# Fitting a nanobody to the helices of a MarR-type protein

A lone tryptophan sits on a helix of this target, an HTH marR-type domain-containing protein from Actinomycetota. Around it, the site mixes hydrophobic patches with polar and charged side chains.

The target: MELTVLFDQLVRFETELWNAVDARLRRDFQLPLARFEPMKAIDEVPSCRVQDIAARLSITIGGTSKLVDRIESAGHCRRVANPRDRRSSLIELTPRGRRLLVEAGRAFDEELATRIGSAVTPRQLAQFTSVLERLRAHSAAVDGPGPLTAAAAGRSDIA

The starting nanobody: EVQLVESGGGLVQPGGSLRLSCAASGFTDSYYSMAWFRQAPGKEREGVSGIITGVGATYYADSVKGRFTISSDNAKNTVYLQMNSLRPEDTAVYYCARSEKLRGGRYEDGYYDYWGKGTLVTVSS

Predicted structure:
Amino acid sequence: MELTVLFDQLVRFETELWNAVDARLRRDFQLPLARFEPMKAIDEVPSCRVQDIAARLSITIGGTSKLVDRIESAGHCRRVANPRDRRSSLIELTPRGRRLLVEAGRAFDEELATRIGSAVTPRQLAQFTSVLERLRAHSAAVDGPGPLTAAAAGRSDIA
Amino acid sequence: EVQLVESGGGLVQPGGSLRLSCAASGFTDSYYSMAWFRQAPGKEREGVSGIITGVGATYYADSVKGRFTISSDNAKNTVYLQMNSLRPEDTAVYYCARSEKLRGGRYEDGYYDYWGKGTLVTVSS
Repeated sequence: MELTVLFDQLVRFETELWNAVDARLRRDFQLPLARFEPMKAIDEVPSCRVQDIAARLSITIGGTSKLVDRIESAGHCRRVANPRDRRSSLIELTPRGRRLLVEAGRAFDEELATRIGSAVTPRQLAQFTSVLERLRAHSAAVDGPGPLTAAAAGRSDIA
Repeated sequence: EVQLVESGGGLVQPGGSLRLSCAASGFTDSYYSMAWFRQAPGKEREGVSGIITGVGATYYADSVKGRFTISSDNAKNTVYLQMNSLRPEDTAVYYCARSEKLRGGRYEDGYYDYWGKGTLVTVSS
């Protein structure tokens, strides 16, 4: 089926792209791509918490907490007290982590330019991006409110 | 109950072969990310190989490329690791791990939600 072939191609390309970028970052910076992504999230999200990173990566809070521990152990981020909620921590990049993110980010962009940008025209890329955005919006609509929202709705509207 | 059970570990001489199996039960998804990790005494757990079942996309750590082959049998809900040309450095407890997301961290164990208890592989003369 044509859609089954499309699905296979998407998974394979994502895997190949991920591996190429990961190999580049590990070679040049000793930085697994799996740690680069959470570092980007920490830099981009104001007052970043583990939950915020987990949501961006679409993985569990426990798995994210382990990733943050590894990044902190490497000296690239730190957990700091959350003045608005003493039960949680904020996550911040260290100066060393910020420099690494900038340098690795350039290599990341270069690899994407090689693997994607050189293979298609800017118009083709814009069209592909638009299609992906539409597919992702449709996927969200098909799923409806998440399990937490559905549970809360079922709980709260009885009275 | 959701479970992952490894088998096939044992004692083997350098240059020998073993085949590890990871049987999954309690899962209903047709496409998922599975990986093998290993932990040698006194070392951190490290990723060995992974597969996205259904489509068969795979990856390997540099230290095992060309010697190890990961595969799956979706009808049996089982993932295999064929280990050839074994070396003493391959001695470790081998764990299989499964993520509910197709996007895996490859070699980063924090991306995996379910873990087996491990099977010991000893490569020694």

Every structure and every effect on binding described here is computed, not measured. Residues are numbered sequentially along each chain, without an antibody numbering scheme.

At the start, the binder's CDR2 loop rests on target Val11 and Thr15, while CDR3 reaches the tryptophan, Trp18, and pairs acidic side chains with target Arg35 and Arg70. Each step makes one or two swaps in the best design so far, and only improvements carry forward.

## CDR3 and the surface around target Ile59

The first step, G110V with D113T in CDR3, gives a better predicted binder, and both swaps stay. Binder Gly110 only grazes the target, whereas valine packs against target Gly63, Lys66 and Leu67. Binder position 113 loses a faint touch on target Thr60, and some CDR3 packing disappears elsewhere. Burying the valine plausibly helps, but neither swap is tested alone.

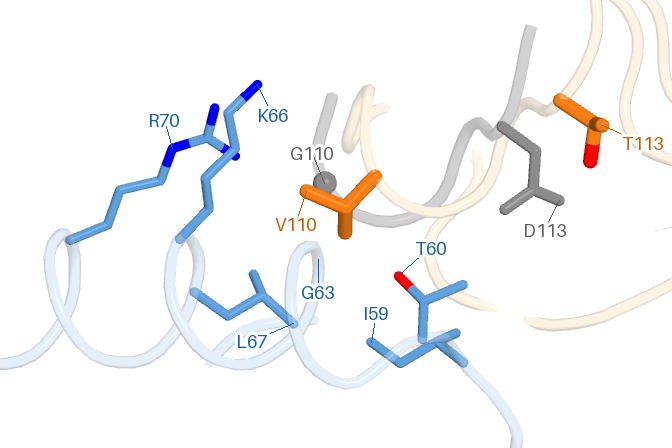
G110V and D113T near target Thr60, Gly63, Lys66 and Leu67, with old side chains gray, new ones orange and target residues blue. In every panel, a dashed line is a polar contact in that particular model; a bond that most other predictions lack is treated as absent in the text.

Pairing Y59K in CDR2 with Y111I in CDR3 makes a far poorer predicted binder. Beforehand, binder Tyr59 brushes target Asn19 and binder Tyr111 rests on target Ile59. The variant cannot be placed reliably, so its contacts are unknown.

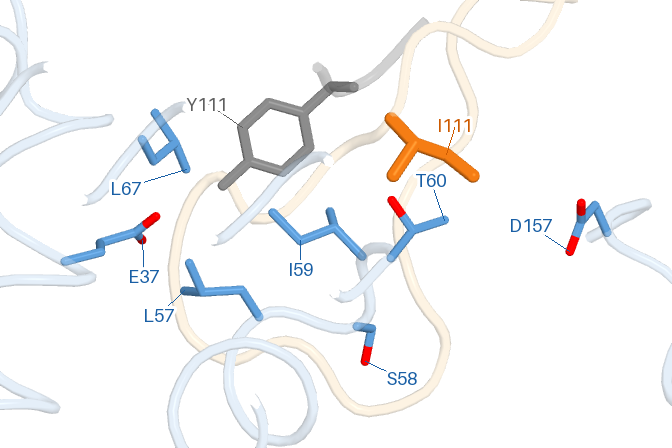
Y111I, laid onto the earlier design's pose, near target Leu57, Ile59 and Leu67.

E100K in CDR3 leaves predicted binding about the same and is not kept. Neither side chain holds a steady contact with the target, which may be why reversing the charge matters so little.

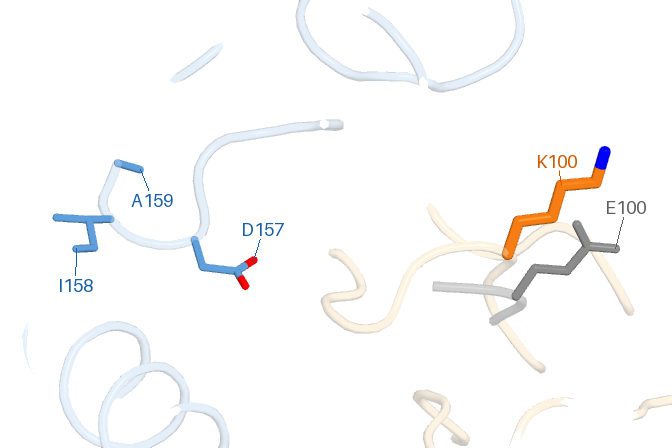
E100K with target Asp157, Ile158 and Ala159.

## Along the tryptophan helix

With G105R in CDR3, the nanobody is a poorer predicted binder. The glycine lies lightly against target Trp18 and Ala34, while arginine forms a salt bridge with target Glu37. That apparently useful contact does not explain the decline.

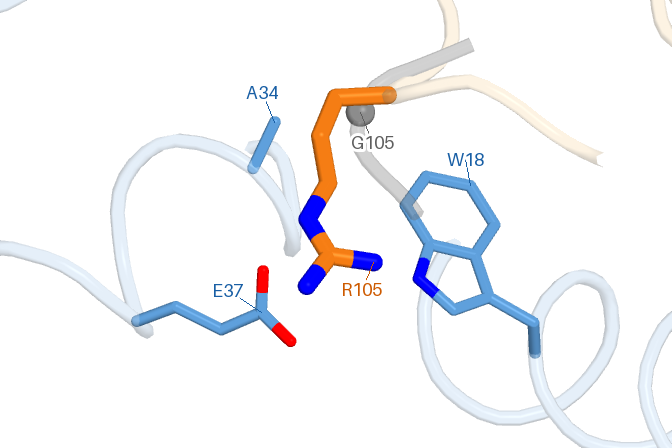
G105R with target Trp18, Ala34 and Glu37.

Y107W, also in CDR3, yields a better predicted binder and carries forward. Tyrosine only skims target Asp22 and Arg26, but tryptophan hydrogen-bonds to target Asn19. Backbone hydrogen bonds also appear from binder Thr58 to target Asn19, and from binder Gly105 to target Glu14 and Trp18. The larger ring may help seat the binder along this helix.

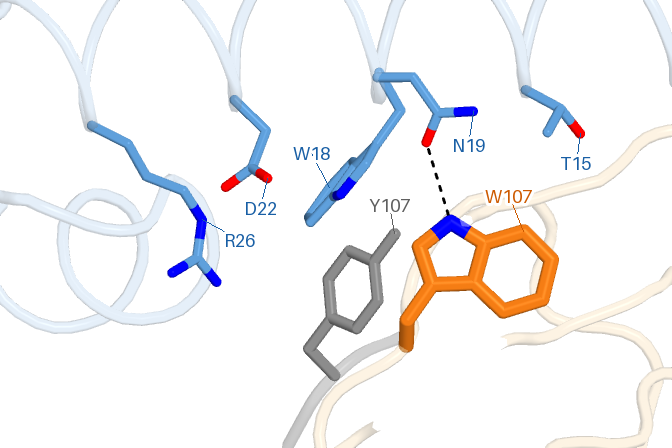
Y107W beside target Trp18, Asn19, Asp22 and Arg26.

Together, V55S in CDR2 and K101Y in CDR3 produce a much poorer predicted binder. Serine keeps valine's packing on target Val11 and its backbone hydrogen bond to target Arg12, but no longer packs against that arginine. The new tyrosine leans on target Ser58, yet the pose shifts and binder Arg103 loses its hydrogen bond to that serine's backbone. Either swap could be responsible.

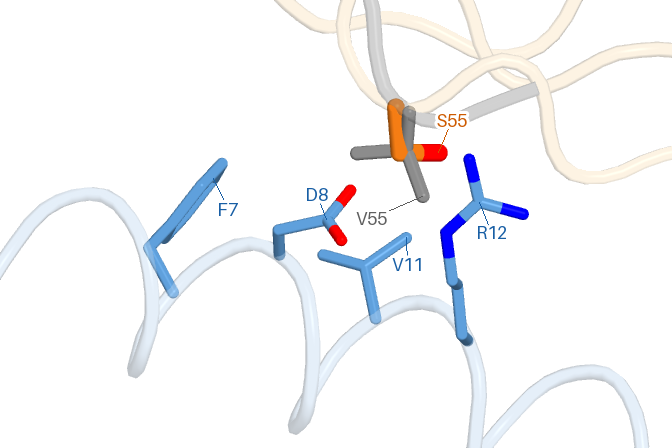
V55S among target Phe7, Asp8, Val11 and Arg12.

Y59F in CDR2 plus G105A in CDR3 makes a better predicted binder, which becomes the best design so far. Phenylalanine, like tyrosine, only brushes target Asn19. Binder position 105 now makes backbone hydrogen bonds to target Trp18 and Asn19, in place of Glu14 and Trp18.

The pose also shifts. Binder Tyr31 gains a hydrogen bond to target Asp8, and binder Asp62, in the framework, gains a salt bridge to target Arg26. Binder Arg45 escapes the like charge of target Lys66, although binder Thr58 and Arg106 each give up a polar contact. The benefit may lie in this overall reseating, and neither swap can claim it alone.

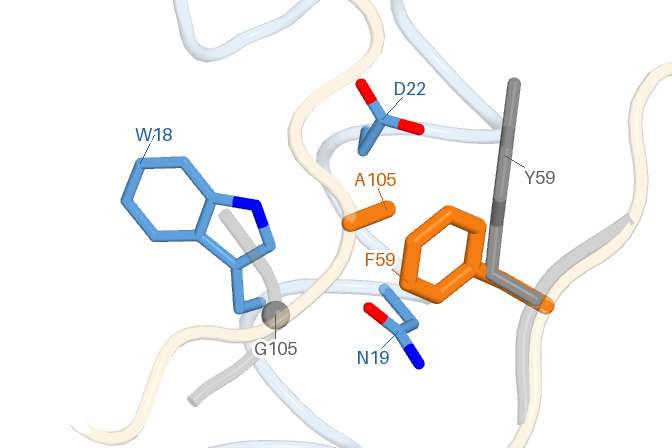
G105A and Y59F near target Trp18, Asn19 and Asp22, with the old binder laid onto the new pose.

Combining G104S with the reversal A105G leaves a far poorer predicted binder. Binder position 104 stays in marginal contact, while 105 loses its backbone hydrogen bonds. The binder moves, breaking its salt bridge to target Arg26. Alanine may steady CDR3 better than flexible glycine, though the serine could also contribute.

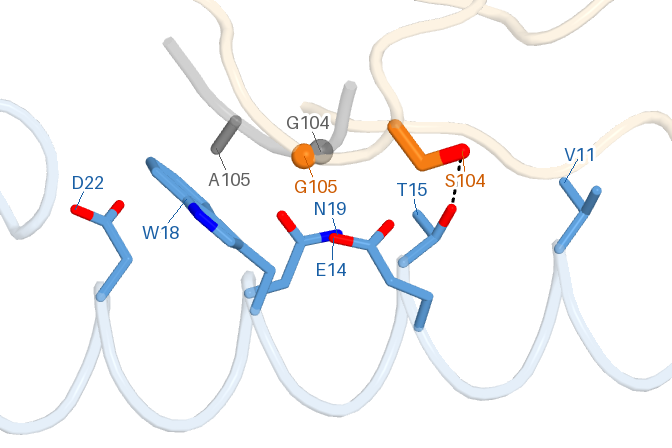
A105G and G104S along target Thr15, Trp18 and Asn19.

## Contacts near the target's chain ends

K101E and D109E, both in CDR3, add up to a much poorer predicted binder. Binder Lys101 packs against target Ser58 and forms a salt bridge with target Asp157. Glutamate loses both interactions, as might be expected of an acid facing another acid. At binder position 109, the salt bridge to target Arg70 fades to a light touch as the pose shifts.

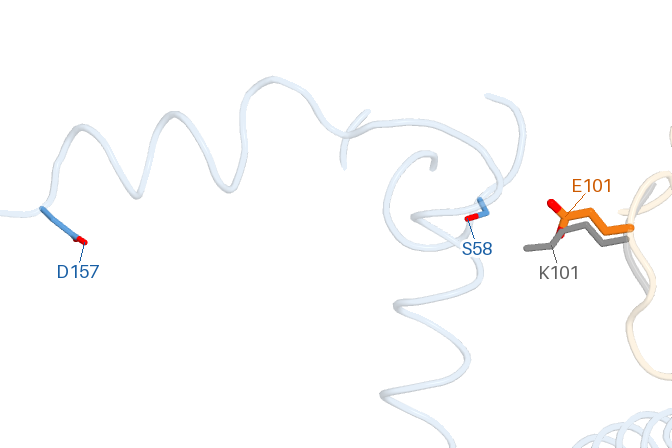
K101E with target Ser58 and Asp157.

A far poorer predicted binder also comes from V55Y with A105P. Tyrosine leaves valine's place on target Val11 and Arg12 for Phe7, Asp8 and the backbone of Thr4. Proline, which has no backbone NH, packs on target Thr15 but loses alanine's hydrogen bonds. Extra bulk or a constrained backbone could each displace the binder.

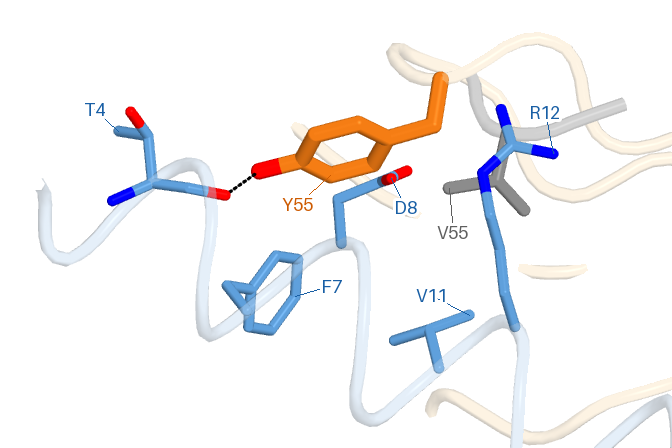
V55Y near target Thr4, Phe7, Asp8, Val11 and Arg12.

After L102I and D109E in CDR3, the design is a much poorer predicted binder. Leucine packs against target Val11 and Gly154, whereas isoleucine, branched closer to the backbone, merely grazes target Phe7. Binder Glu109 retains the salt bridge to target Arg70 this time. Lost packing and a shifted pose are plausible causes, but the longer acid cannot be ruled out.

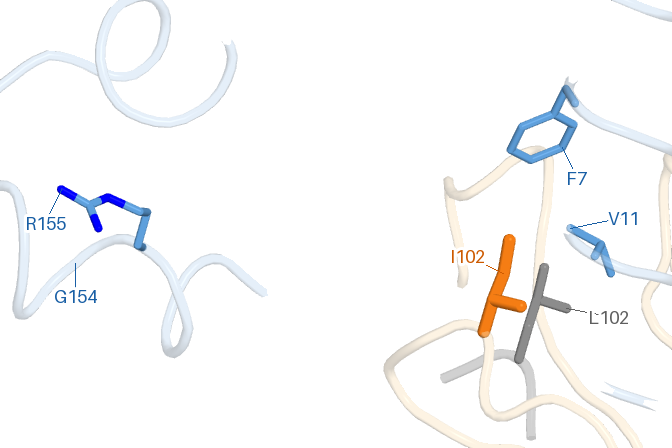
L102I with target Phe7, Val11, Gly154 and Arg155.

## The target's arginines and neighboring hydrophobic patch

G104S with Y111F is a far poorer predicted binder. Phenylalanine still packs against target Leu57, Ile59 and Leu67, but lacks tyrosine's hydroxyl and loses both the hydrogen bond and the packing at target Ala34. Binder Ser104 gains a backbone hydrogen bond to target Trp18, while binder Ala105 loses its own bonds in the altered pose. Both changes offer possible explanations.

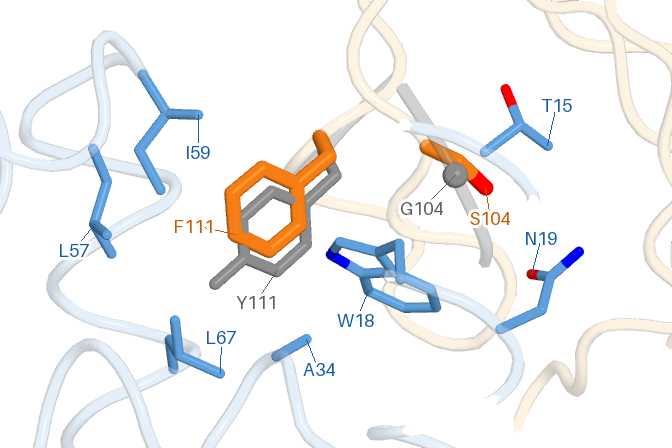
Y111F and G104S with target Trp18, Ala34, Leu57, Ile59 and Leu67.

On its own, E108D in CDR3 makes a much poorer predicted binder. Aspartate keeps the salt bridges to target Arg35 and Arg70, but its packing moves from Arg35 to target Ala34 and Leu67. Binder Tyr111 loses its hydrogen bond to target Ala34, and binder Asp62 parts from target Arg26. The shorter acid may reach the arginines only by pulling the binder out of position.

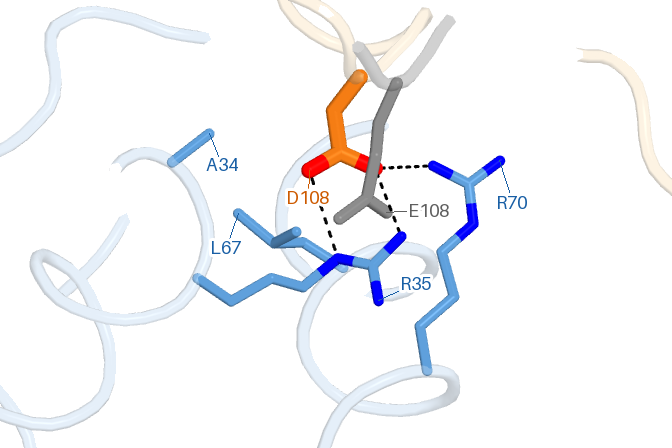
E108D among target Ala34, Arg35, Leu67 and Arg70.

E108N at the same position gives a far poorer predicted binder, with no dependable pose. Asparagine is both shorter and neutral, so it cannot replace glutamate's salt bridges. Taken with the aspartate result, this suggests that reach matters, probably alongside charge.

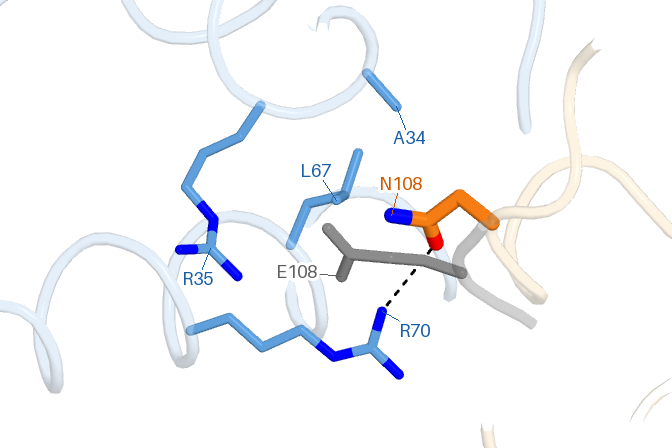
E108N with target Ala34, Arg35, Leu67 and Arg70.

When W107V accompanies E108D, the result is a much poorer predicted binder. In the best design so far, binder Trp107 hydrogen-bonds to target Asp22 and lies against target Arg26, and valine scarcely reaches either. As the pose shifts, binder Asp108 abandons target Arg35 and Arg70 for Arg26, landing near the like charge of target Asp22.

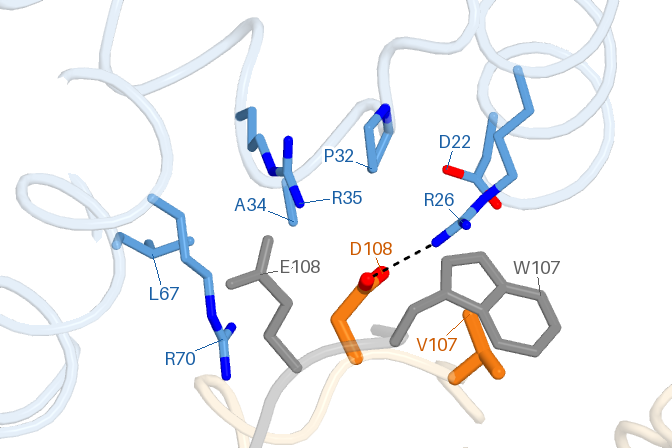
E108D and W107V with target Asp22, Arg26, Arg35 and Arg70.

The CDR3 swaps R103F and Y111R yield a far poorer predicted binder. Phenylalanine cannot supply arginine's side-chain hydrogen bonds to the backbone of target Leu57 and Ser58, and a charge at binder position 111 seems ill suited to the hydrophobic patch. With no reliable pose for the variant, both explanations remain inferences.

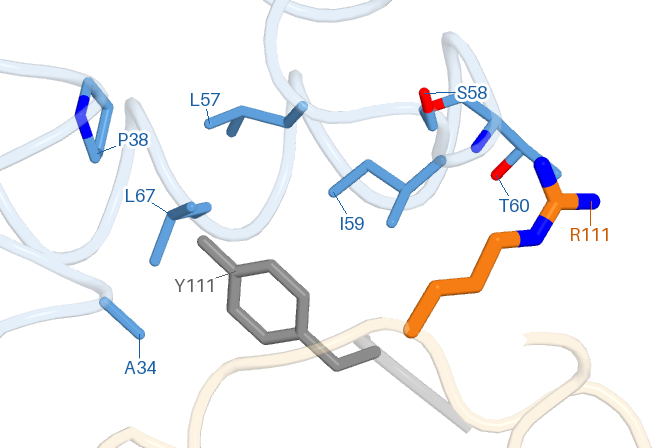
Y111R, laid onto the earlier design's pose, near target Ala34, Leu57, Ile59 and Leu67.

## What this target wants

The best design overall carries Y59F, G105A, Y107W, G110V and D113T. It is a far better predicted binder than the starting nanobody, with a confidently modelled interface.

Its sequence: EVQLVESGGGLVQPGGSLRLSCAASGFTDSYYSMAWFRQAPGKEREGVSGIITGVGATFYADSVKGRFTISSDNAKNTVYLQMNSLRPEDTAVYYCARSEKLRGARWEDVYYTYWGKGTLVTVSS

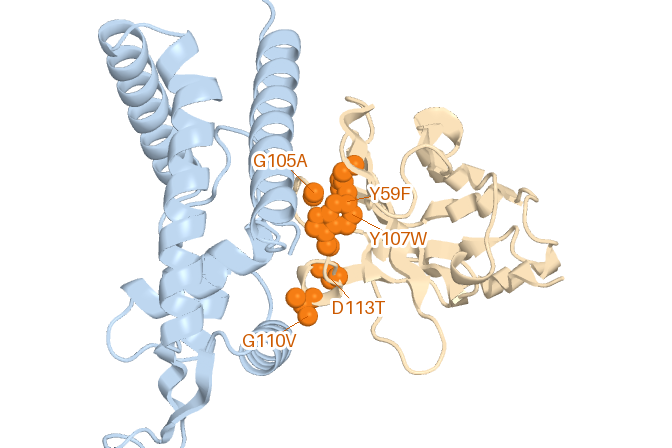
The final complex, with the target pale blue, the binder pale orange and side chains that differ from the start as orange spheres.

The predictions favor an interface carried mainly by CDR3. Binder Glu108 and Asp109 supply acids for the target's Arg35 and Arg70 patch, while binder Val110 and Tyr111 cover the hydrophobic surface around target Leu67. Along the tryptophan helix, the favored binder has a small alanine at 105, a large hydrogen-bonding ring at 107, and aliphatic Val55 and Leu102 against target Val11. Binder Lys101, Arg103 and Asp62 add polar anchors.

The models argue most directly against shortening binder Glu108, with or without its charge, and against arginine at 105. Paired swaps also suggest caution in replacing binder Val55, Lys101, Leu102, Gly104, Asp109 or Tyr111. Even conservative swaps can shift the predicted pose, so the favored side chains make their own contacts while leaving distant ones intact.